# Designing a minibinder against endoribonuclease YbeY

A tyrosine on a loop marks this site on endoribonuclease YbeY from Candidatus Moranbacteria. Beside it lie strands bearing phenylalanines and acidic residues, and a helix bearing lysines.

Target sequence: MDIEIVGKTKKRIAGSFIEKIIKKTLAVSGKKVAGFSVSVVFADKGKILEINQKYRKINKATDILSFNYSSGYNKKKIEGELFLCPEVIEKSAKDQEVSFQKELAFVLSHGILHLLGFRHGKKMYKLQDNVCEILNPKS

Starting binder, 69 residues: MSRAAENLVNFAERVIEALRKGKVSKKYAKMVVVLLENLIERAEKEGEKYKELVERARRILAELKKLLQ

Modelled complex:
């Protein structure tokens, strides 16, 4: 399992916490993968808006963009990039009245489950919620 | 920046041949262009530490863009 964390952010985020979220998401997913290699890239609002516009034609900053680029070569291996925007996550956390850590866990687990092939829906949301509760038991 | 970055560059190189053979869509290849452009930008912020990787990535990017015109 290769997890690389790239970039700087004004919000202090421990790399070990990012790794914990990813590892717990894999565990609760029940998916068996032959290999897992992702980059988690911190992006400010301007950068993530630019990427979102170039790829999805959406002129809006978002909390996360997930790119799975290896599934066509080896369906048992997961390779991808996740662009995270801490500014958007922080605003969402404030709007929902939850901690930054809880919202980050929710957002990042969402991106990982998408890389694993989960569809948006009730099962996926429950898995995300389980990751958040395991990592943030005291709300 | 090391292993995951090299994996992306190696993957992007294989996408060139897949695109020539029609095995991947132009939309898929455009995704790879977006990822590769961002990688080059990040790596150049580190100065010359990743010079060889950046040079290889730029050659691959140019070929992908040529195939996508």
């Amino acid at each position: 399992m290769d997890i690389e964390i790239v970039g700087k952010t004004k919000k202090r985020i421990a790399g070990s916490f990012i790794e914990k979220i990813i590892k717990k998401t894999l565990a609760v997913s029940g998916k068996k993968v032959a290999g897992f290699s992702v980059s988690v890239v911190f992006a400010d609002k301007g950068k993530i808006l630019e990427i979102n516009q170039k790829y999805r034609k959406i002129n809006k900053a978002t909390d996360i963009l997930s790119f799975n680029y290896s599934s066509g070569y080896n369906k048992k291996k997961i390779e991808g990039e996740l662009f995270l925007c801490p500014e958007v996550i922080e605003k969402s956390a404030k709007d929902q009245e939850v901690s930054f850590q809880k919202e980050l866990a929710f957002v990042l687990s969402h991106g990982i489950l998408h890389l694993l092939g989960f569809r948006h829906g009730k099962k996926m949301y429950k898995l995300q919620d389980n990751v958040c509760e395991i990592l943030n038991p005291k709300s | 920046m090391s292993r995951a970055a090299e994996n992306l560059v190696n993957f992007a190189e294989r996408v060139i041949e897949a695109l020539r053979k029609g095995k991947v869509s132009k939309k898929y290849a455009k995704m790879v262009v977006v990822l590769l452009e961002n990688l080059i930008e990040r790596a150049e912020k580190e100065g010359e530490k990743y010079k060889e990787l950046v040079e290889r990535a730029r050659r691959i990017l140019a070929e992908l863009k040529k195939l996508l015109q």

The binder meets the target through its first two helices. All structures and changes in binding described here come from computational prediction, with no laboratory measurement. Each candidate is compared with the parent sequence, meaning the best design so far.

1. The replacements E13→D in helix 1 and K26→R in helix 2 alter residues with no steady target contact. Predicted binding is essentially unchanged, and the parent sequence stays. Neither new residue engages the target and both charges are preserved, which probably explains the tolerance.

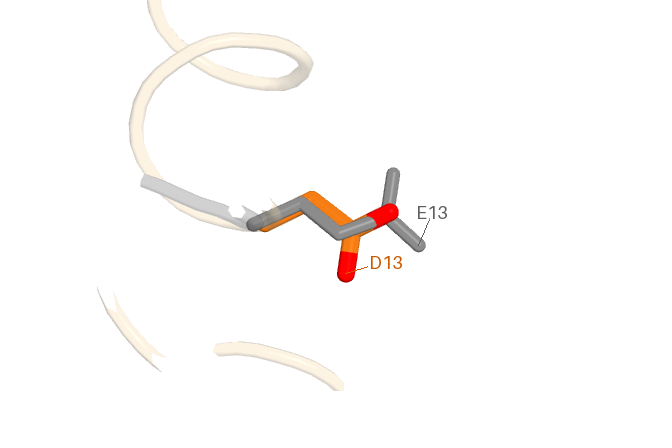
E13→D, with the old side chain gray and the new one orange; target residues, blue in close-ups, are too distant to appear here. Only one of the repeated predictions is pictured each time, with dashes for its possible hydrogen bonds; the text goes by what most predictions agree on, which may be fewer bonds.

2. This candidate combines A4→Y in helix 1 with Y28→F and N38→Y in helix 2. A4 touches target E4, Y28 hydrogen-bonds to the backbone of target Y69, and N38 rests on target F83. It ranks lower. Both new tyrosines reach more of the target, but F28 trades the hydrogen bond for contact with target Y73, and binder R42 leaves target V41. Those losses may outweigh the added packing.

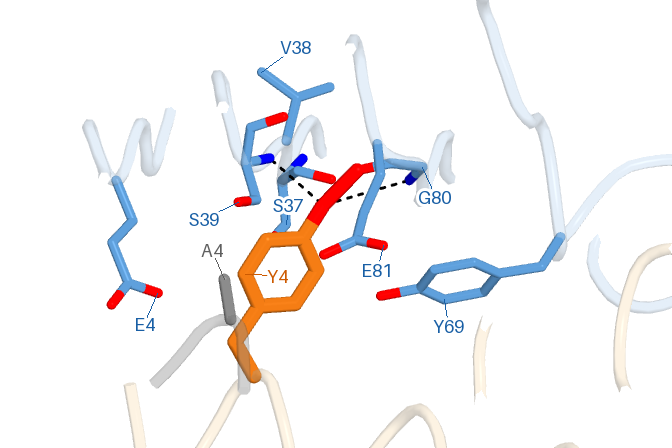
A4→Y beside target E4, S37, V38 and S39.

3. E41→D and R42→K change neighbours in helix 2. E41 forms a salt bridge with target K47, while R42 pairs with target E81 and lies against target V41. The predicted loss is large. The binder can no longer be placed reliably, suggesting that reach or shape matters here as well as charge.

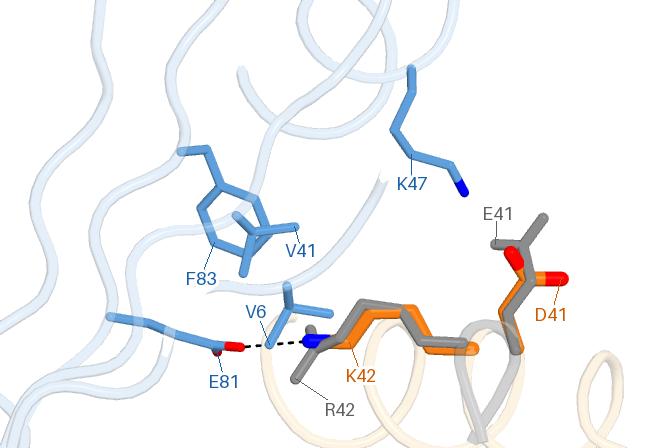
R42→K and E41→D with target V41, K47 and E81.

4. L8→G alters a helix 1 residue resting on target Y69, and E37→R alters the helix 2 partner of target K54. The candidate comes out far behind in the prediction, with no dependable binding geometry. Glycine may loosen the helix and sacrifice packing, while arginine may repel the lysine.

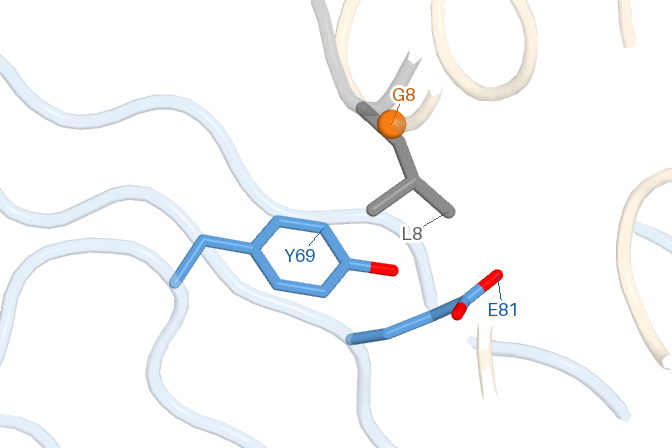
L8→G near target Y69 and E81.

5. L8→V alone changes the leucine that touches target Y69. It is predicted to weaken binding. Valine still meets the ring, but being shorter and less suited to a helix, it probably fits less well.

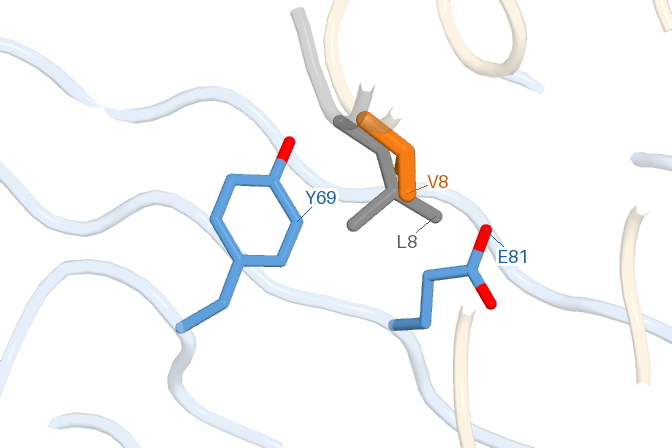
L8→V near target Y69 and E81.

6. A4→M and N7→K in helix 1 accompany K30→E in helix 2. A4 touches target E4, N7 grazes target S37 and Y69, and K30 has no steady partner. The result is a predicted gain, and all three enter the parent sequence. M4 extends across target E4, S37 and V38, K7 hydrogen-bonds to target S37, and binder K27 now engages target Y55. Better coverage of the strands may help, though no replacement is isolated.

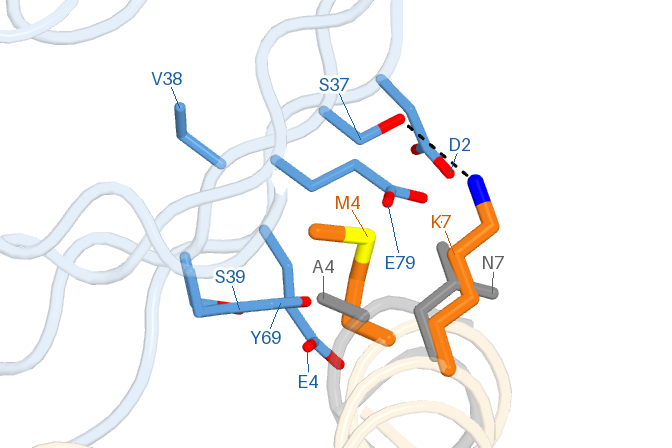
A4→M and N7→K with target E4, S37, V38 and Y69.

7. Next come K7→Y and L35→F. K7 bonds to target S37, and L35 in helix 2 sits among target F67, Y69 and F83. Together they are predicted to impair binding severely, leaving the binder's placement uncertain. Phenylalanine may crowd the aromatic patch, although losing the lysine could also matter.

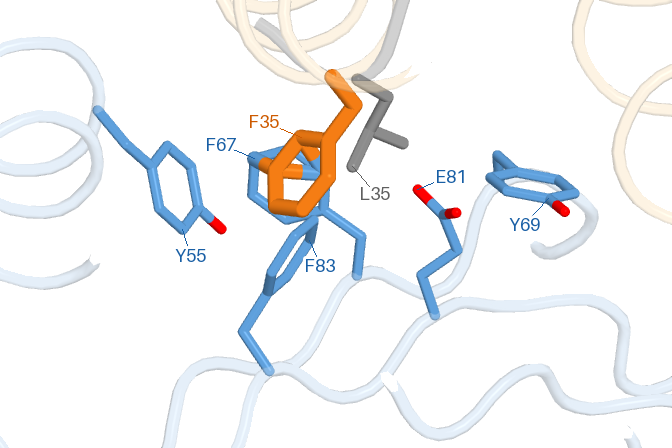
L35→F among target Y55, F67, Y69, E81 and F83.

8. M4→Y replaces the methionine lying across target E4, S37 and V38. This candidate ranks lower. Tyrosine touches target E4 and S39, with a backbone hydrogen bond to the former, while binder K27 loses target Y55. The rigid ring may shift the binder where flexible methionine can adapt.

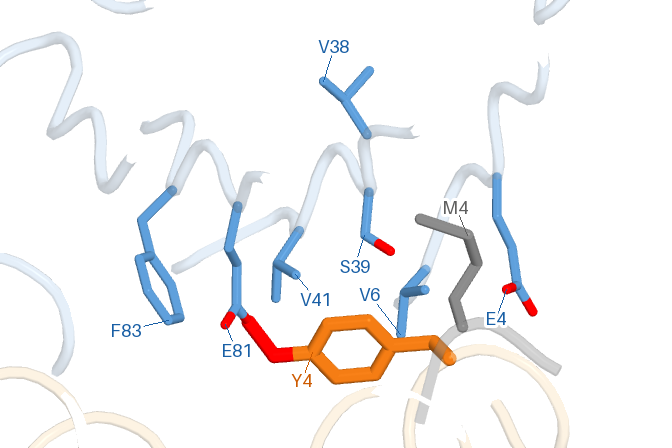
M4→Y beside target E4, V6, V38 and S39.

9. R14→A in helix 1 joins Y28→F and M31→I in helix 2. R14 and Y28 hydrogen-bond to target Y73 and Y69 respectively, and M31 spans target Y55, F67 and Y69. Predicted binding weakens greatly. Both hydrogen bonds disappear, and although F28 touches target Y69, I31 does not. A looser hold on this loop is a plausible cause.

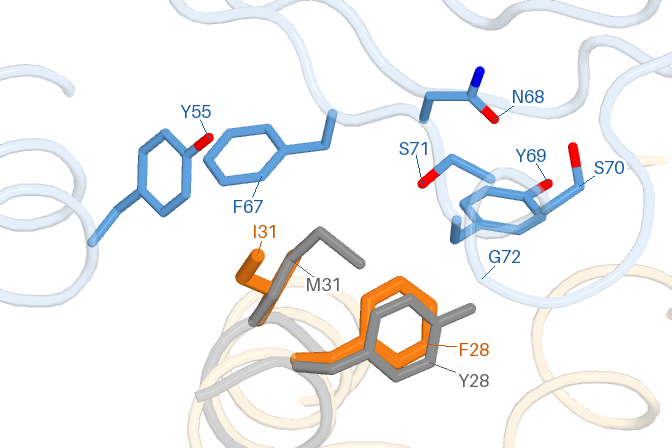
M31→I and Y28→F with target Y55, F67, N68 and Y69.

10. M4→R, K7→N and K21→N all fall in helix 1. M4 covers target E4, S37 and V38, K7 bonds to target S37, and K21 has no steady contact. The candidate comes out behind in the prediction. R4 builds hydrogen bonds to target S37, V38, S39, Y69 and G80, while N7 disengages. The new network may not repay the cost of burying a charge or giving up K7.

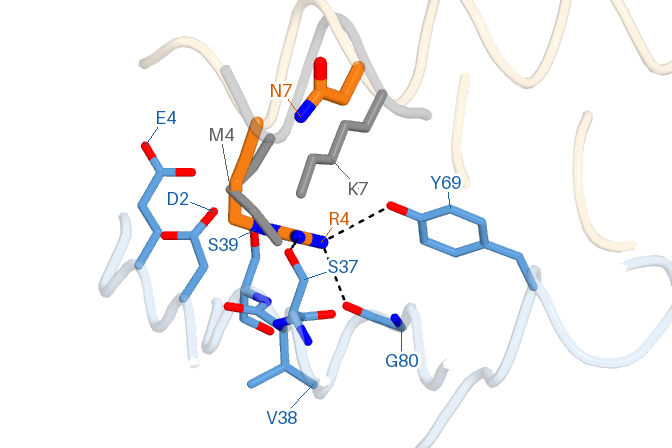
M4→R and K7→N with target D2, E4, S37, S39 and Y69.

11. V15→A changes a helix 1 residue that only brushes target Y73. It is predicted to strengthen binding and joins the parent sequence. A15 makes a backbone hydrogen bond with target Y73, binder K7 and F11 reach target E79, and binder Y28 settles against target Y69. The smaller side chain may let the binder sit closer to the loop.

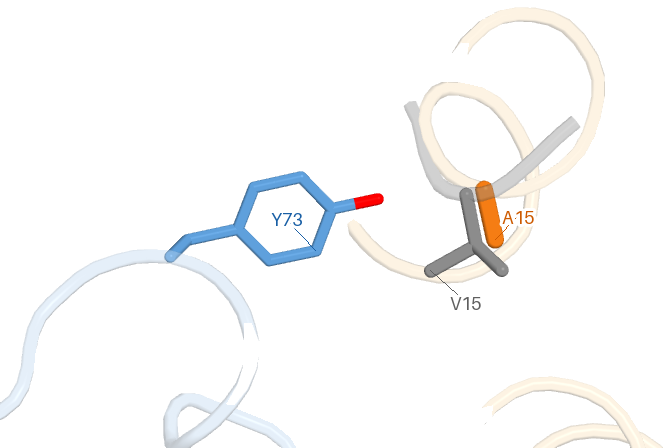
V15→A beside target Y73.

12. This candidate carries K7→L, E30→R and L35→P. K7 engages target S37 and E79, E30 grazes target Y55, and L35 occupies the aromatic patch. A large predicted loss follows, with no reliable docked arrangement. Proline probably disrupts helix 2, and leucine cannot reproduce the polar contacts of K7.

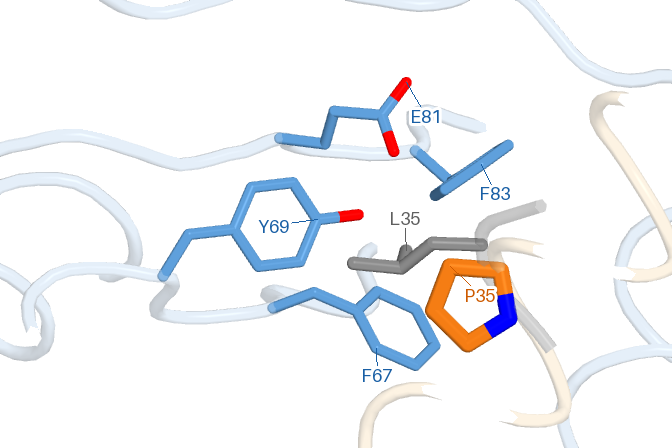
L35→P facing target F67, Y69, E81 and F83.

13. K27→Y, E37→Q and E41→D run along helix 2. K27 lightly touches target Y55, while E37 and E41 pair with target K54 and K47. The combination is predicted to impair binding. Y27 rests on target Y55 and D41 keeps its salt bridge, but Q37 has no steady partner. The missing bridge to target K54 is a likely contributor.

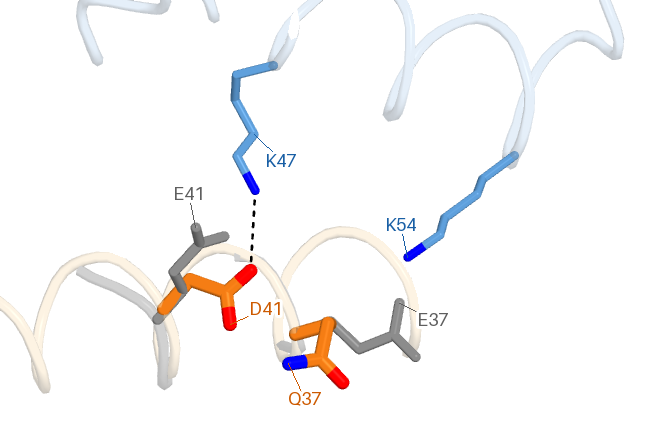
E41→D and E37→Q opposite target K47 and K54.

14. R42→H alone replaces the arginine that lies on target V41 and pairs with target E81. It ranks far lower. Histidine holds neither contact, and gains elsewhere do not compensate. The position appears to need arginine's long reach and positively charged tip.

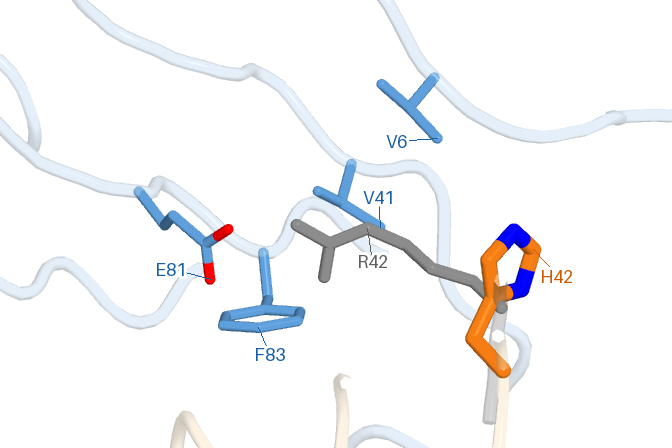
R42→H with target V6, V41, E81 and F83.

15. M4→A and L35→V shorten two side chains. M4 now covers target D2, E4, S37 and V38, and L35 meets target F67, Y69 and F83. They are predicted to weaken binding sharply. A4 only skims the strands, V35 keeps the same partners, and binder R14 loses its bond to target Y73. Thinner packing at either position could be responsible.

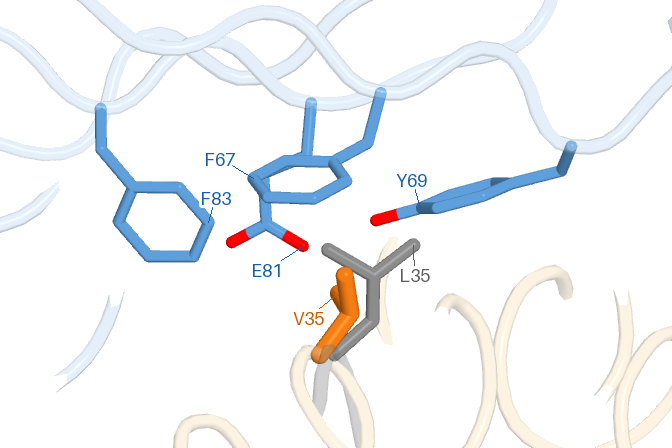
L35→V facing target F67, Y69, E81 and F83.

16. R14→N, M31→T and R42→F arrive together. R14 bonds to target Y73, M31 contacts target Y55, F67, N68 and Y69, and R42 pairs with target E81. The candidate falls far behind in the prediction, and its position on the target is unresolved. Threonine probably underfills the methionine's space, and phenylalanine cannot form a salt bridge.

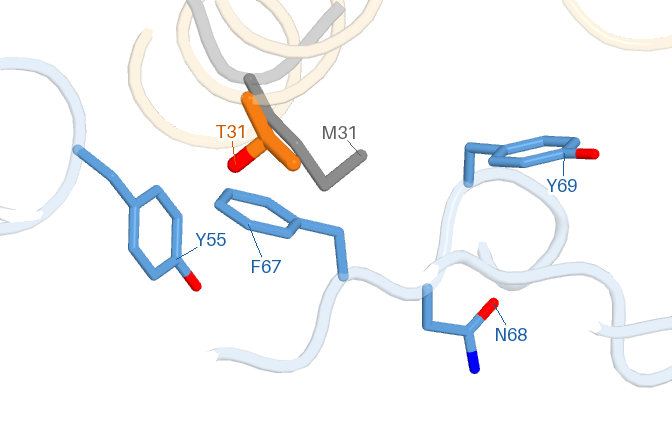
M31→T among target Y55, F67, N68 and Y69.

17. M4→R, at the position covering the target's strands, is paired with K66→E, at a helix 3 position without steady contact. The ranking is about level, so the parent sequence stays. R4 gains salt bridges to target D2 and E79 plus hydrogen bonds, while binder K7 loses its bond to target S37. These polar gains may merely offset the cost of shedding water. The loss in candidate 10 may therefore reflect its other replacements or its earlier parent sequence.

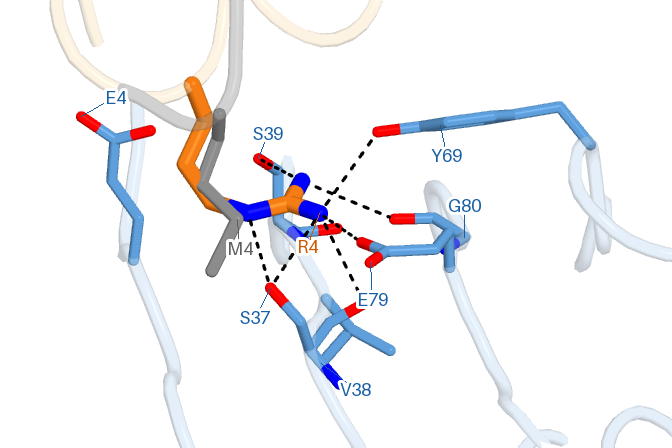
M4→R with target E4, S37, S39, Y69, E79 and G80.

18. F11→V and R14→Q alter helix 1. F11 lies against target Y69, S70, Y73 and E79, and R14 has a backbone hydrogen bond with target Y73. The pair comes out ahead in the prediction and is kept. V11 touches only target Y69, Q14 has no steady partner, and binder A15 and Y28 release target Y73. Binder K27 regains its bond to the backbone of target Y55. The binder may sit more comfortably, but the contacts do not readily explain the gain.

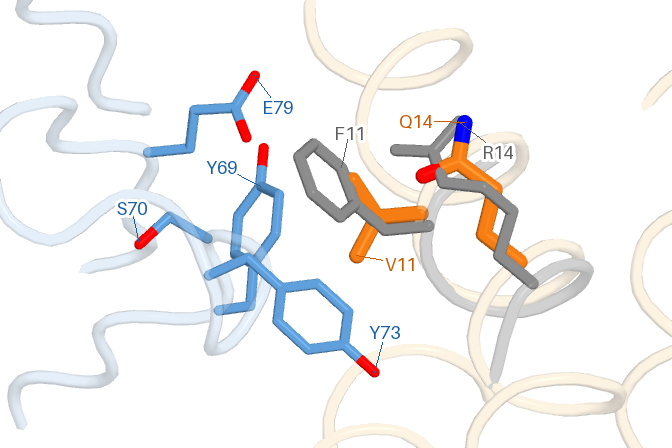
F11→V and R14→Q with target Y69, S70, Y73 and E79.

Candidate 18 is the best design overall and ranks far higher than the start in predicted binding. It carries A4→M, N7→K, F11→V, R14→Q, V15→A and K30→E.

Final sequence: MSRMAEKLVNVAEQAIEALRKGKVSKKYAEMVVVLLENLIERAEKEGEKYKELVERARRILAELKKLLQ

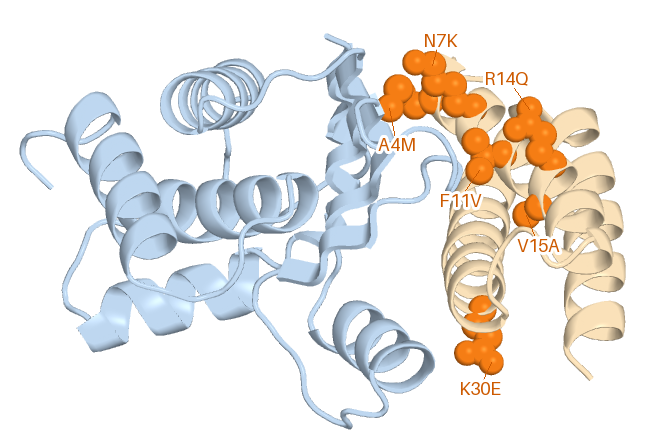
The final complex, with the target pale blue, the binder pale orange and side chains that differ from the start as orange spheres.

The predictions favor a binder that covers target Y55, F67, Y69 and F83 with well-fitted nonpolar side chains: leucine at binder positions 8 and 35 and methionine at 31, with Y28 bonding to the target loop's backbone. Around this core they favor complementary charges, above all binder R42 against target E81, along with binder E37 and E41 against target K54 and K47. Of these positions, only 8 and 42 are tested singly.

In helix 1, they favor flexible methionine at position 4, where arginine is also tolerated, and small alanine at 15. K7, V11 and Q14 are supported only as parts of combinations. The predictions argue against shortening L8 or R42 and against tyrosine at position 4. Less directly, they discourage resizing L35, removing the charge of E37, and putting glycine or proline in the contacting helices. Extra contacts alone do not ensure a predicted gain, and those with target Y73 appear dispensable.